Client: What surface does this nanobody cover on its target, an iron-binding CDGSH-type zinc finger domain protein from Ecdysozoa?
Target: MGYSPLQQAQYSTVKDWIIGIGALIGSALFGYYIGMHLSKKKTRINSKIKLSIDKVAETVDLEDIGEQKVFCRCWKSNNWPYCDGSHNKHNQVTGDNVGPLIVKKTRA
Starting nanobody: QVQLQESGGGLVQPGGSLRLSCSASGSDFDIISVGWYRQALGKQRELVANIISDGSTFYIDSVKGRFTISRDNAKNMVYLQMNSLKPEDTAVYFCNALVMILGRHGDSLFYWGQGTQVTVSS

Predicted structure:
């Protein structure tokens, strides 16, 4: 009692479908991984401040600080380099936990 | 030195409304931004709404469409209009202001109010 040609063809077809589905899933996962990796490489931290120059840096002289100043670390402040509270919106939109830099003089 | 005082809390039925006020007092200051925070019993304090110097506002999802933050710079007042109140909104509400001290240096500091209780119950 040997196998019919039809049973052998059906087995081969199912095997080909299983392999094909596995390849589709693997390709989708690989494409997702590559897309995420490339997106991370192009993500800007500074999307707003002085975009026309190569490097944004700010100098604050110590004598310009009375008791305390609060500086932006989210790159979203409308009063950059100073904090304006925009980090709250940034955190809720992105899931981040950014707060400002607080610089204050030590008391005796 | 700047002091913040919240007012307008109270007991209200579900679906009711309250208007919270945050009054800033002191000499020679500007309010840069204000956040309204709330703390329910046994929970951590959470941001509810925020308004910054350009008038831009932000709300957490659970209050969006029901709460409105606004400010009156001439009076150094910030308001939180709370409509369609739910029992889940029951908490102590605090204002937190980022303040610039006017003068030779333009220093900035955060200040907290003492809080006002909001209770929503049938």
């Amino acid at each position: 009692m040997g196998y019919s040609p039809l049973q052998q063809a059906q087995y081969s077809t199912v095997k080909d479908w299983i392999i094909g589905i596995g390849a589709l899933i693997g390709s989708a996962l690989f494409g997702y991984y590559i897309g995420m990796h490339l997106s991370k490489k192009k993500t800007r931290i500074n999307s707003k401040i002085k975009l026309s120059i190569d490097k944004v840096a700010e100098t604050v002289d110590l004598e310009d600080i009375g008791e305390q100043k609060v500086f932006c670390r989210c790159w979203k402040s409308n009063n950059w380099p100073y904090c304006d509270g925009s980090h709250n919106k940034h955190n809720q939109v992105t899931g981040d936990n950014v707060g400002p830099l607080i610089v204050k003089k030590t008391r005796a | 030195q700047v002091q913040l005082q919240e007012s307008g809390g109270g007991l209200v039925q579900p679906g009711g409304s309250l208007r919270l006020s945050c009054s800033a007092s002191g000499s020679d200051f500007d309010i840069i931004s204000v956040g309204w925070y709330r703390q329910a019993l046994g929970k951590q304090r959470e941001l509810v709404a925020n308004i910054i110097s350009d008038g831009s506002t932000f709300y957490i999802d659970s209050v969006k469409g029901r709460f409105t933050i606004s400010r009156d710079n001439a009076k150094n007042m910030v308001y939180l209009q709370m409509n369609s109140l739910k029992p889940e909104d029951t908490a102590v509400y605090f204002c937190n202001a980022l303040v610039m001290i006017l003068g030779r240096h333009g220093d900035s500091l955060f200040y907290w109010g003492q809080g006002t209780q909001v209770t929503v119950s049938s």

Consultant: Its CDR3 lies along the target's strand from Gln68 to Val70 and the loop before it. CDR1 and CDR2 meet the target's loop around Asp84, and CDR2 also reaches the helix bearing Asn88 and Gln92. Numbering is sequential along each chain, not an antibody scheme. All structures and binding effects here are computed, not measured.

Client: What does editing the nanobody's serine 108 to histidine do?

Consultant: The candidate is superior by the score and becomes the working design. This CDR3 position keeps its hydrogen bonds to the target's Gln68 and Val70, while the ring adds packing against Lys69 and Tyr82. That extra reach probably outweighs the contacts lost at the nanobody's Leu98 and Phe110.

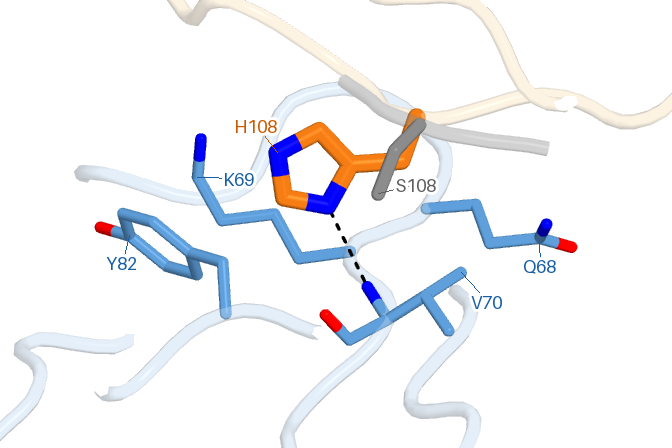
Serine 108 to histidine beside the target's Gln68, Lys69, Val70 and Tyr82, with the old side chain gray, the new one orange and target residues blue. Here and below, any dashes link polar atoms that lie close in one sampled model; only those that persist from model to model count as bonds in the text.

Client: And its neighbor, aspartate 107 to serine?

Consultant: Predicted binding is weaker. Aspartate hydrogen-bonds to the target's backbone at Gly66 and Glu67 and lies against both, as well as Gln68. Serine keeps only the Glu67 bond, apparently too small to cover this turn.

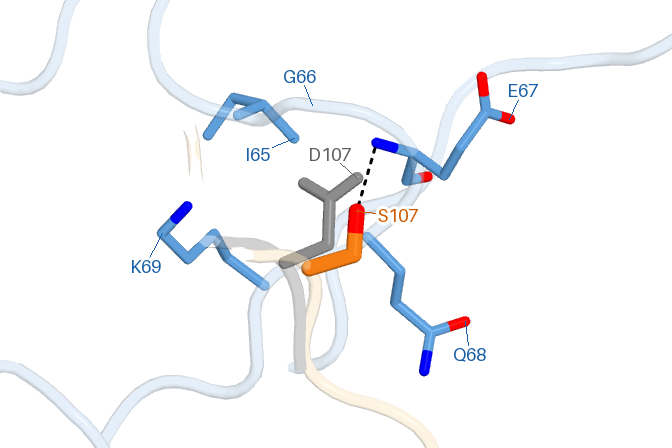
Aspartate 107 to serine, with the target's Gly66, Glu67 and Gln68.

Client: What about leucine 98 to proline, early in CDR3?

Consultant: It is far inferior by the score. Leucine rests on the target's Val70 and Cys83, whereas the proline candidate has no reliable placement. Proline restricts the backbone and lacks an amide hydrogen, so it may distort the loop's base.

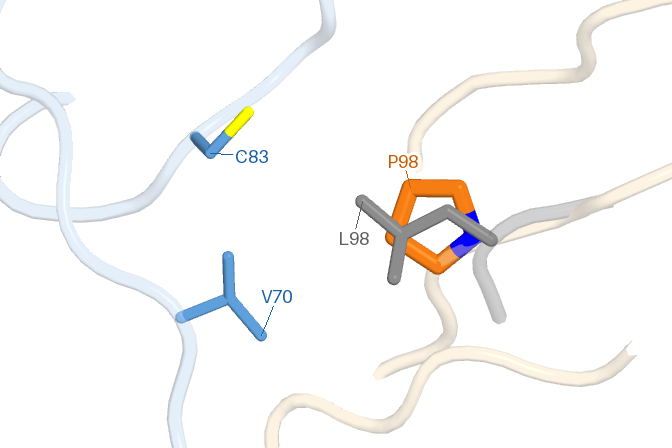
Leucine 98 to proline, with the target's Val70 and Cys83.

Client: In CDR2, how does aspartate 54 to phenylalanine fare?

Consultant: It is predicted to bind much more weakly. Aspartate hydrogen-bonds to the target's Asn78, which phenylalanine's side chain cannot do. The ring may also be too bulky, though the modelled complex is too uncertain to show that.

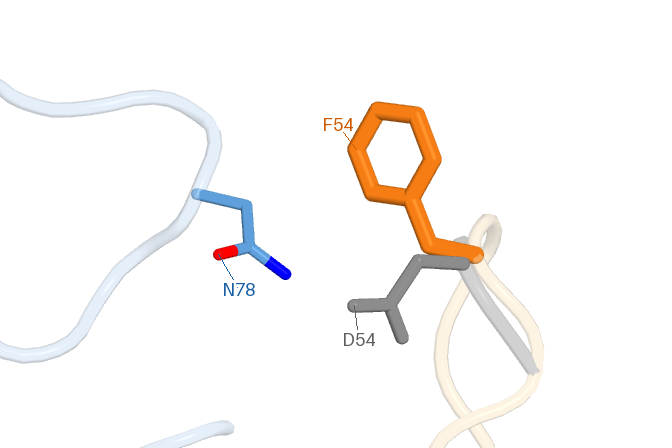
Aspartate 54 to phenylalanine near the target's Asn78, with the variant laid onto the earlier design's pose.

Client: And isoleucine 32 to lysine, in CDR1?

Consultant: That candidate is inferior by the score. Isoleucine sits against the target's Asp84, while lysine only grazes Asn79, Cys83 and Asp84. No salt bridge appears despite the opposite charges, so packing seems to be lost for nothing.

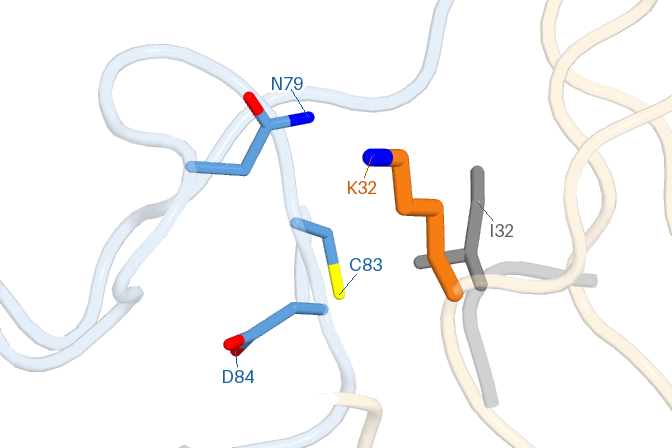
Isoleucine 32 to lysine, with the target's Asn79, Cys83 and Asp84.

Client: What if aspartate 107 to arginine, histidine 108 to tyrosine and phenylalanine 110 to leucine come together?

Consultant: Predicted binding is far weaker, and no dependable pose emerges. The original residues hold the target from Gly66 to Val70 and touch Tyr82 and Ile102. With that whole stretch of CDR3 altered, no single edit can be blamed.

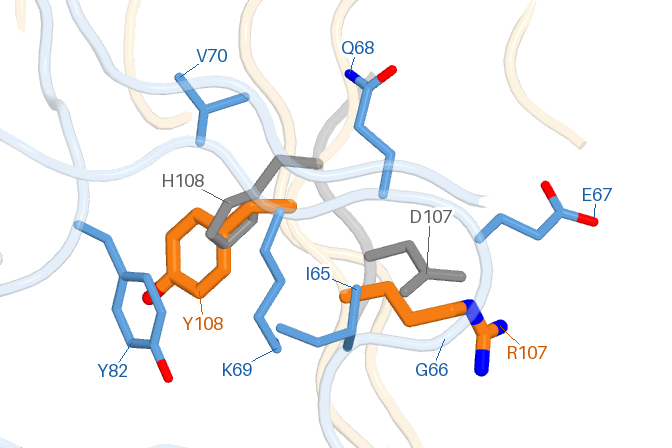
Histidine 108 to tyrosine and aspartate 107 to arginine, with the target's Ile65 through Val70 and Tyr82.

Client: How about histidine 108 to aspartate alone?

Consultant: By the score it is far inferior. Aspartate gains a salt bridge to the target's Lys69 but leaves Tyr82, and the nanobody's Asp107 loses its Gly66 hydrogen bond and Gln68 packing. The charge pair apparently cannot repay those losses, and adjacent aspartates may repel each other.

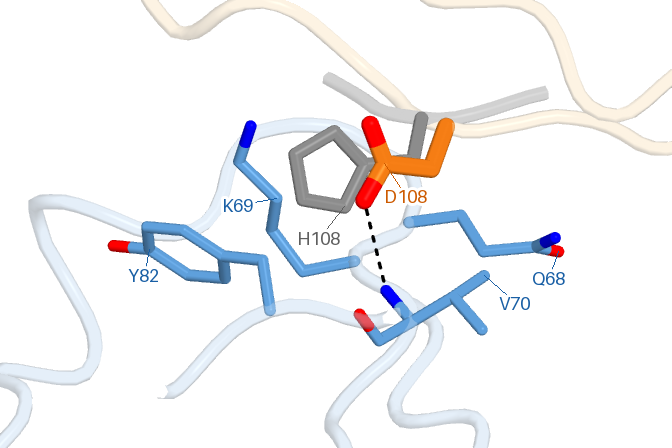
Histidine 108 to aspartate, with the target's Gln68, Lys69, Val70 and Tyr82.

Client: What happens with aspartate 54 to histidine?

Consultant: The candidate is predicted to bind more weakly. The hydrogen bond to the target's Asn78 gives way to simple packing, and CDR3 loses contacts with the target's Ile65, Gly66 and Cys83. A ring here may nudge the whole nanobody.

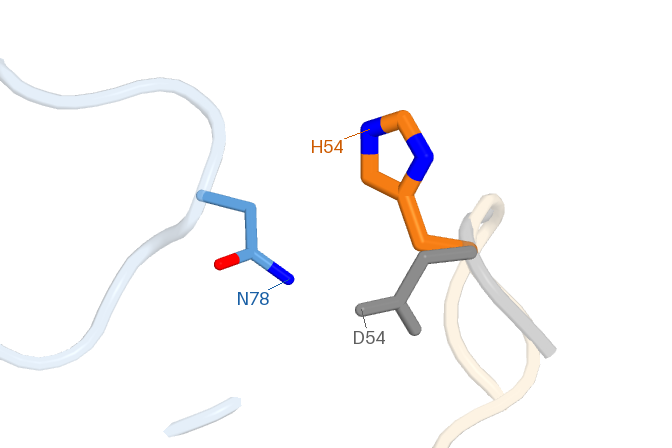
Aspartate 54 to histidine, with the target's Asn78.

Client: And aspartate 107 to threonine, histidine 108 to glutamine and leucine 109 to asparagine?

Consultant: The combination is inferior by the score. Threonine loses the hydrogen bonds to the target's Gly66 and Glu67, and glutamine no longer touches Tyr82. Asparagine trades packing for a hydrogen bond to the target's Gln68. Contacts shift elsewhere too, so the cost cannot be apportioned.

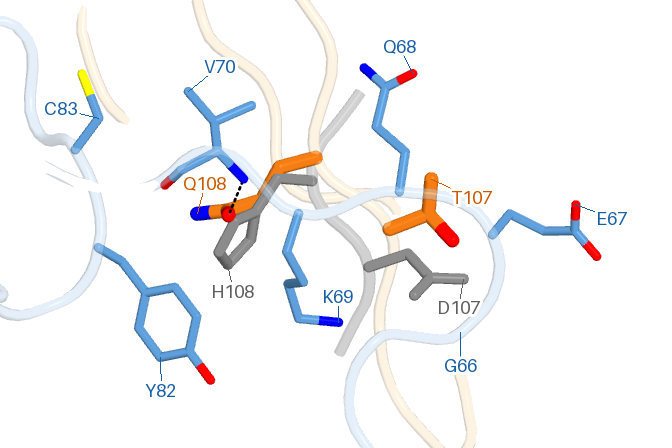
Histidine 108 to glutamine and aspartate 107 to threonine, with the target's Gly66 through Val70, Tyr82 and Cys83.

Client: What does isoleucine 32 to tyrosine give?

Consultant: Weaker predicted binding. Tyrosine lies against the target's Asn79 instead of Asp84, and CDR3 slips from the target's Ile65 and Gly66. Together with the lysine result, this suggests a compact side chain sits better on Asp84 than a long one.

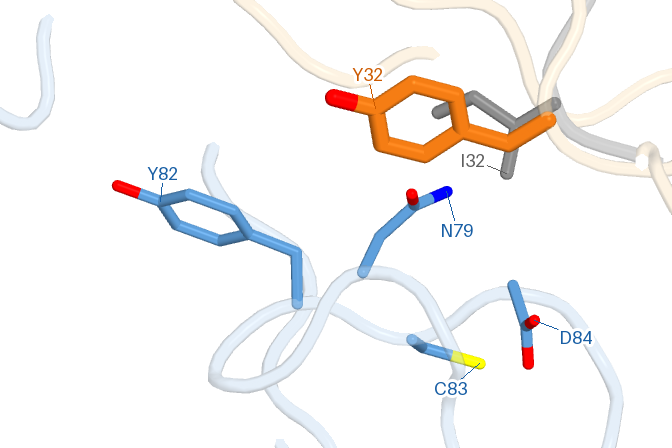
Isoleucine 32 to tyrosine, with the target's Asn79, Tyr82, Cys83 and Asp84.

Client: What about serine 33 to arginine, aspartate 107 to phenylalanine and phenylalanine 110 to tyrosine?

Consultant: This candidate is far inferior by the score and cannot be placed with confidence. Serine only brushes the target's Asp84 and Gly85, aspartate bonds to its backbone, and phenylalanine covers its Val70 and Ile102. Every replacement is larger, so crowding is plausible, as is the loss of aspartate's hydrogen bonds.

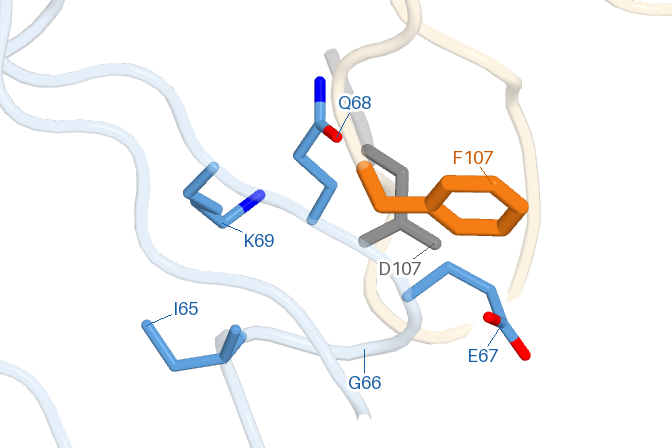
Aspartate 107 to phenylalanine, with the target's Ile65 through Lys69.

Client: And phenylalanine 58 to valine, glycine 106 to glutamine and histidine 108 to methionine?

Consultant: The candidate is predicted to bind more tightly, so all three edits enter the working design. Valine, in CDR2, keeps contact with the target's Asn88 and Gln92 and adds Lys89. Glutamine retains glycine's backbone bond to the target's Lys69. Methionine gives up the hydrogen bond to the target's Val70 but still lies across Lys69, Val70 and Tyr82, a surface that plausibly suits a flexible, nonpolar chain. No edit can be credited alone.

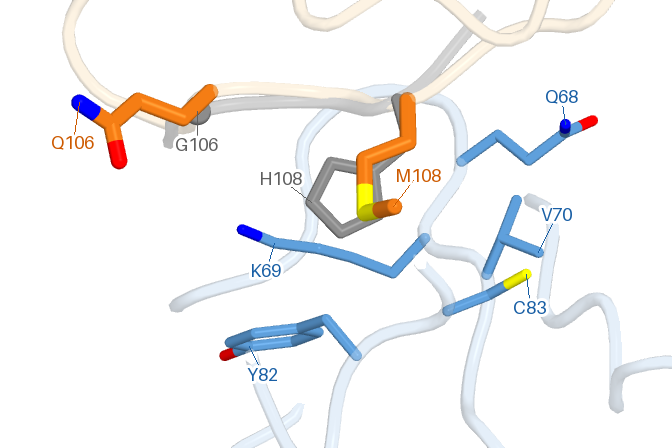
Histidine 108 to methionine and glycine 106 to glutamine, with the target's Gln68, Lys69, Val70, Tyr82 and Cys83.

Client: How do isoleucine 52 to valine, leucine 109 to asparagine and phenylalanine 110 to leucine fare together?

Consultant: They are predicted to bind far more weakly, with no trustworthy pose. Ile52 covers the target's Asp84 and Gly85, Leu109 its Gln68, and Phe110 its Val70 and Ile102. Each edit removes nonpolar surface, which may loosen CDR2 and CDR3 at once.

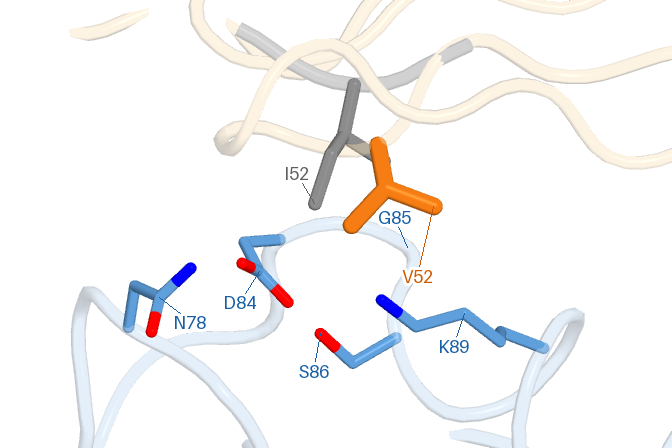
Isoleucine 52 to valine, with the target's Asn78, Asp84, Gly85, Ser86 and Lys89.

Client: And tyrosine 59 to leucine?

Consultant: It is about level by the score, and the working design stays. Either side chain makes only glancing contact with the target's Gln92, so little seems at stake, even though the nanobody's Ile60 now touches that residue.

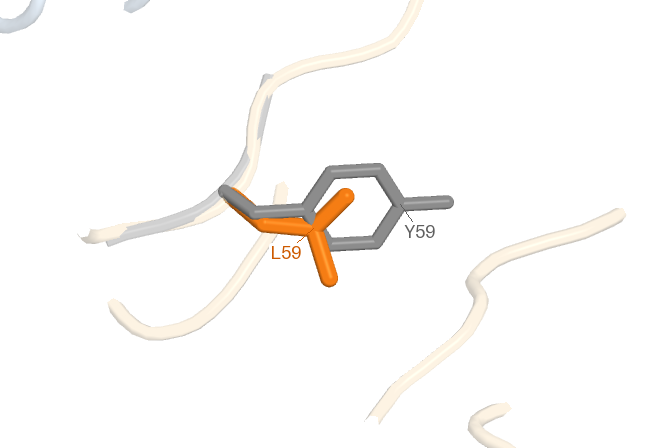
Tyrosine 59 to leucine, with no target residue close enough to be drawn.

Client: What does leucine 98 to isoleucine do?

Consultant: Predicted binding becomes much weaker. Isoleucine keeps the target's Cys83 but misses Val70, while CDR2 gains contacts at the target's Asp84 and Ser86 and loses some at Asn88 and Gln92. Branching closer to the backbone may change how the nanobody sits.

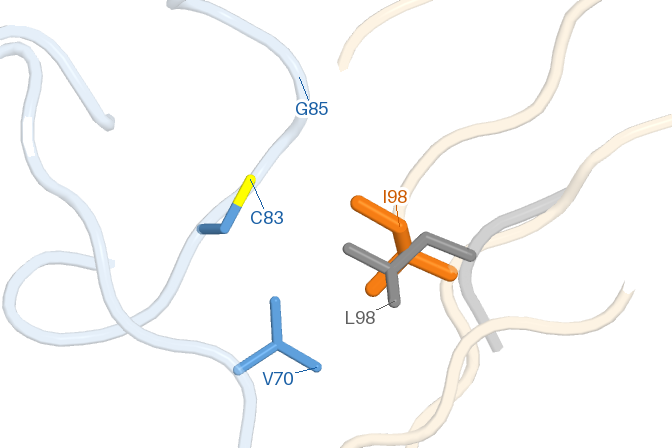
Leucine 98 to isoleucine, with the target's Val70, Cys83 and Gly85.

Client: And leucine 98 to histidine?

Consultant: It is far inferior by the score. Histidine still touches the target's Val70 and Cys83, and the small shifts elsewhere hardly explain so large a drop. With the proline and isoleucine results, I infer that this spot needs both leucine's shape and its nonpolar character.

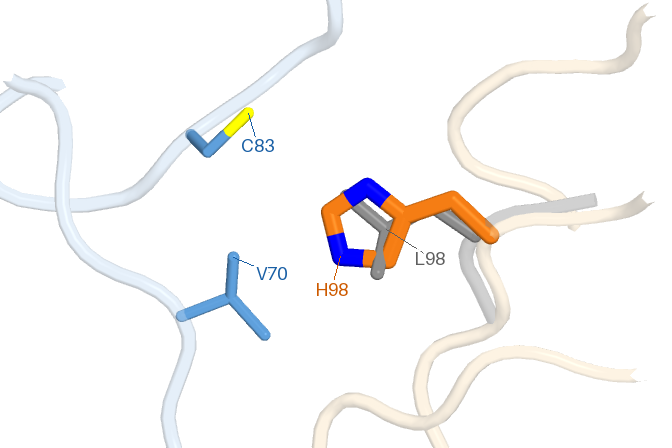
Leucine 98 to histidine, with the target's Val70 and Cys83.

Client: What about leucine 109 to phenylalanine?

Consultant: Tighter binding is predicted, and the edit joins the working design. Leucine touches only the target's Gln68, whereas phenylalanine covers Glu67 too. Its broad face probably rests on the carbon portions of these polar residues.

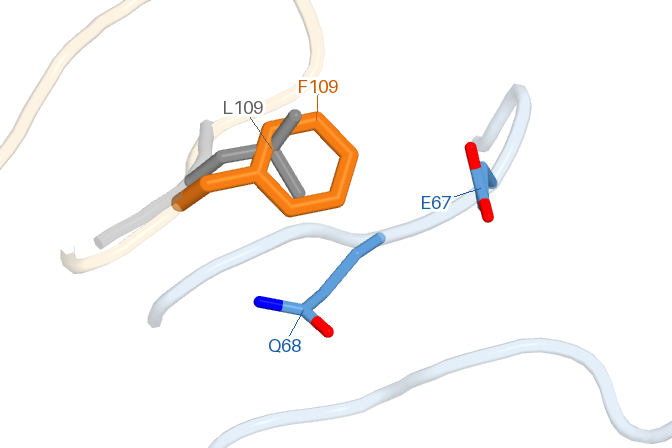
Leucine 109 to phenylalanine, with the target's Glu67 and Gln68.

Client: And aspartate 30 to arginine, aspartate 54 to serine and valine 58 to alanine?

Consultant: Predicted binding is essentially unchanged, so none is carried forward. Position 30, in CDR1, has no lasting target contact either way. Serine loses the bond to the target's Asn78, and alanine keeps only Lys89. New backbone bonds from the nanobody's Thr57 and Tyr59 to the target's Lys89 and Gln92 may compensate. This hints that the rings at position 54 suffer from bulk, not just a missing bond.

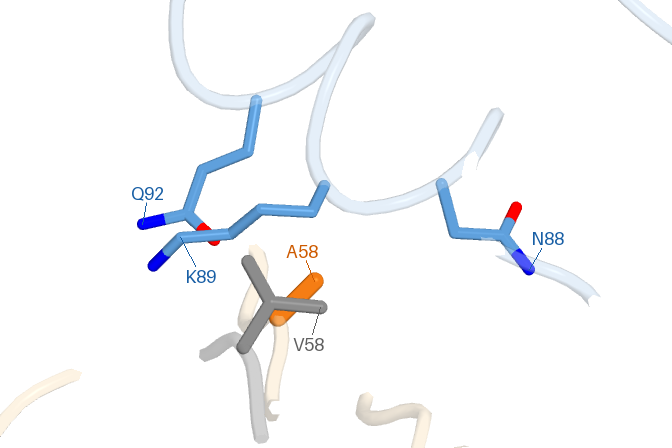
Valine 58 to alanine, with the target's Asn88, Lys89 and Gln92.

Client: What of glutamine 106 to tryptophan, methionine 108 to tyrosine and phenylalanine 110 to tryptophan?

Consultant: That candidate is far inferior by the score. Positions 106 and 108 keep their contacts, but Trp110 leaves the target's Val70 and only skims His87, Pro100 and Ile102. The nanobody's His105 and Asp107 also lose hold of the target's Ile65 and Gly66. The added bulk may unseat CDR3, though no edit is isolated.

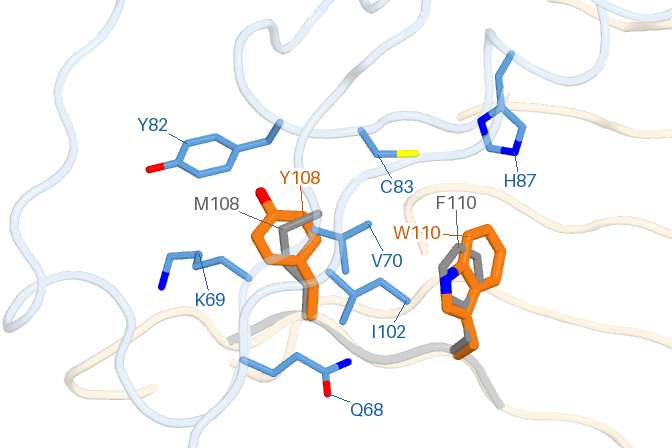
Methionine 108 to tyrosine and phenylalanine 110 to tryptophan, with the target's Gln68 through Val70, Tyr82, Cys83, His87 and Ile102.

Client: Which design comes out best overall?

Consultant: The one carrying phenylalanine 58 to valine, glycine 106 to glutamine, serine 108 to methionine and leucine 109 to phenylalanine. It is far superior to the start by the score, with a confidently predicted interface.
Final nanobody: QVQLQESGGGLVQPGGSLRLSCSASGSDFDIISVGWYRQALGKQRELVANIISDGSTVYIDSVKGRFTISRDNAKNMVYLQMNSLKPEDTAVYFCNALVMILGRHQDMFFYWGQGTQVTVSS

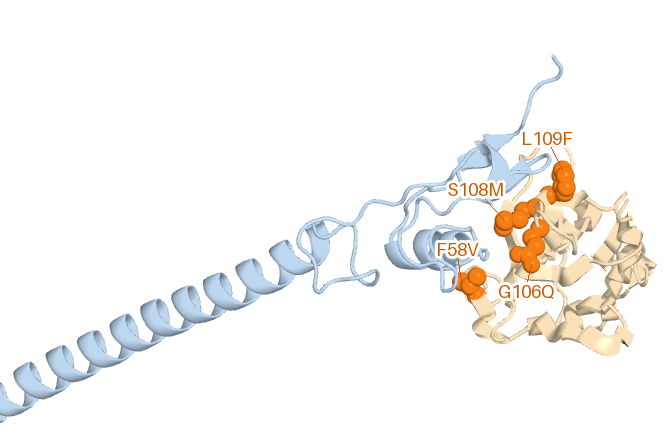
The whole final complex, with the target pale blue, the nanobody pale orange and side chains that differ from the start as orange spheres.

Client: So what does this target want from a binder?

Consultant: The predictions favor a CDR3 whose backbone bonds to the target's Gln68 and Lys69, with well-fitted side chains around it. That means Leu98 on the target's Val70 and Cys83, Asp107 bonding to its Gly66 and Glu67 backbone, an uncharged residue such as Met108 reaching its Tyr82, and Phe109 over its Glu67 and Gln68. Phe110 on the target's Val70, Pro100 and Ile102 looks worth keeping, though it is only ever changed alongside other edits.

Outside CDR3, they favor compact Ile32 against the target's Asp84 and a small polar residue at position 54 near its Asn78, while the nanobody's positions 58 and 59 appear more forgiving. They disfavor replacing Leu98, putting rings at position 54 or long side chains at 32, and trading packing for a charge at 108.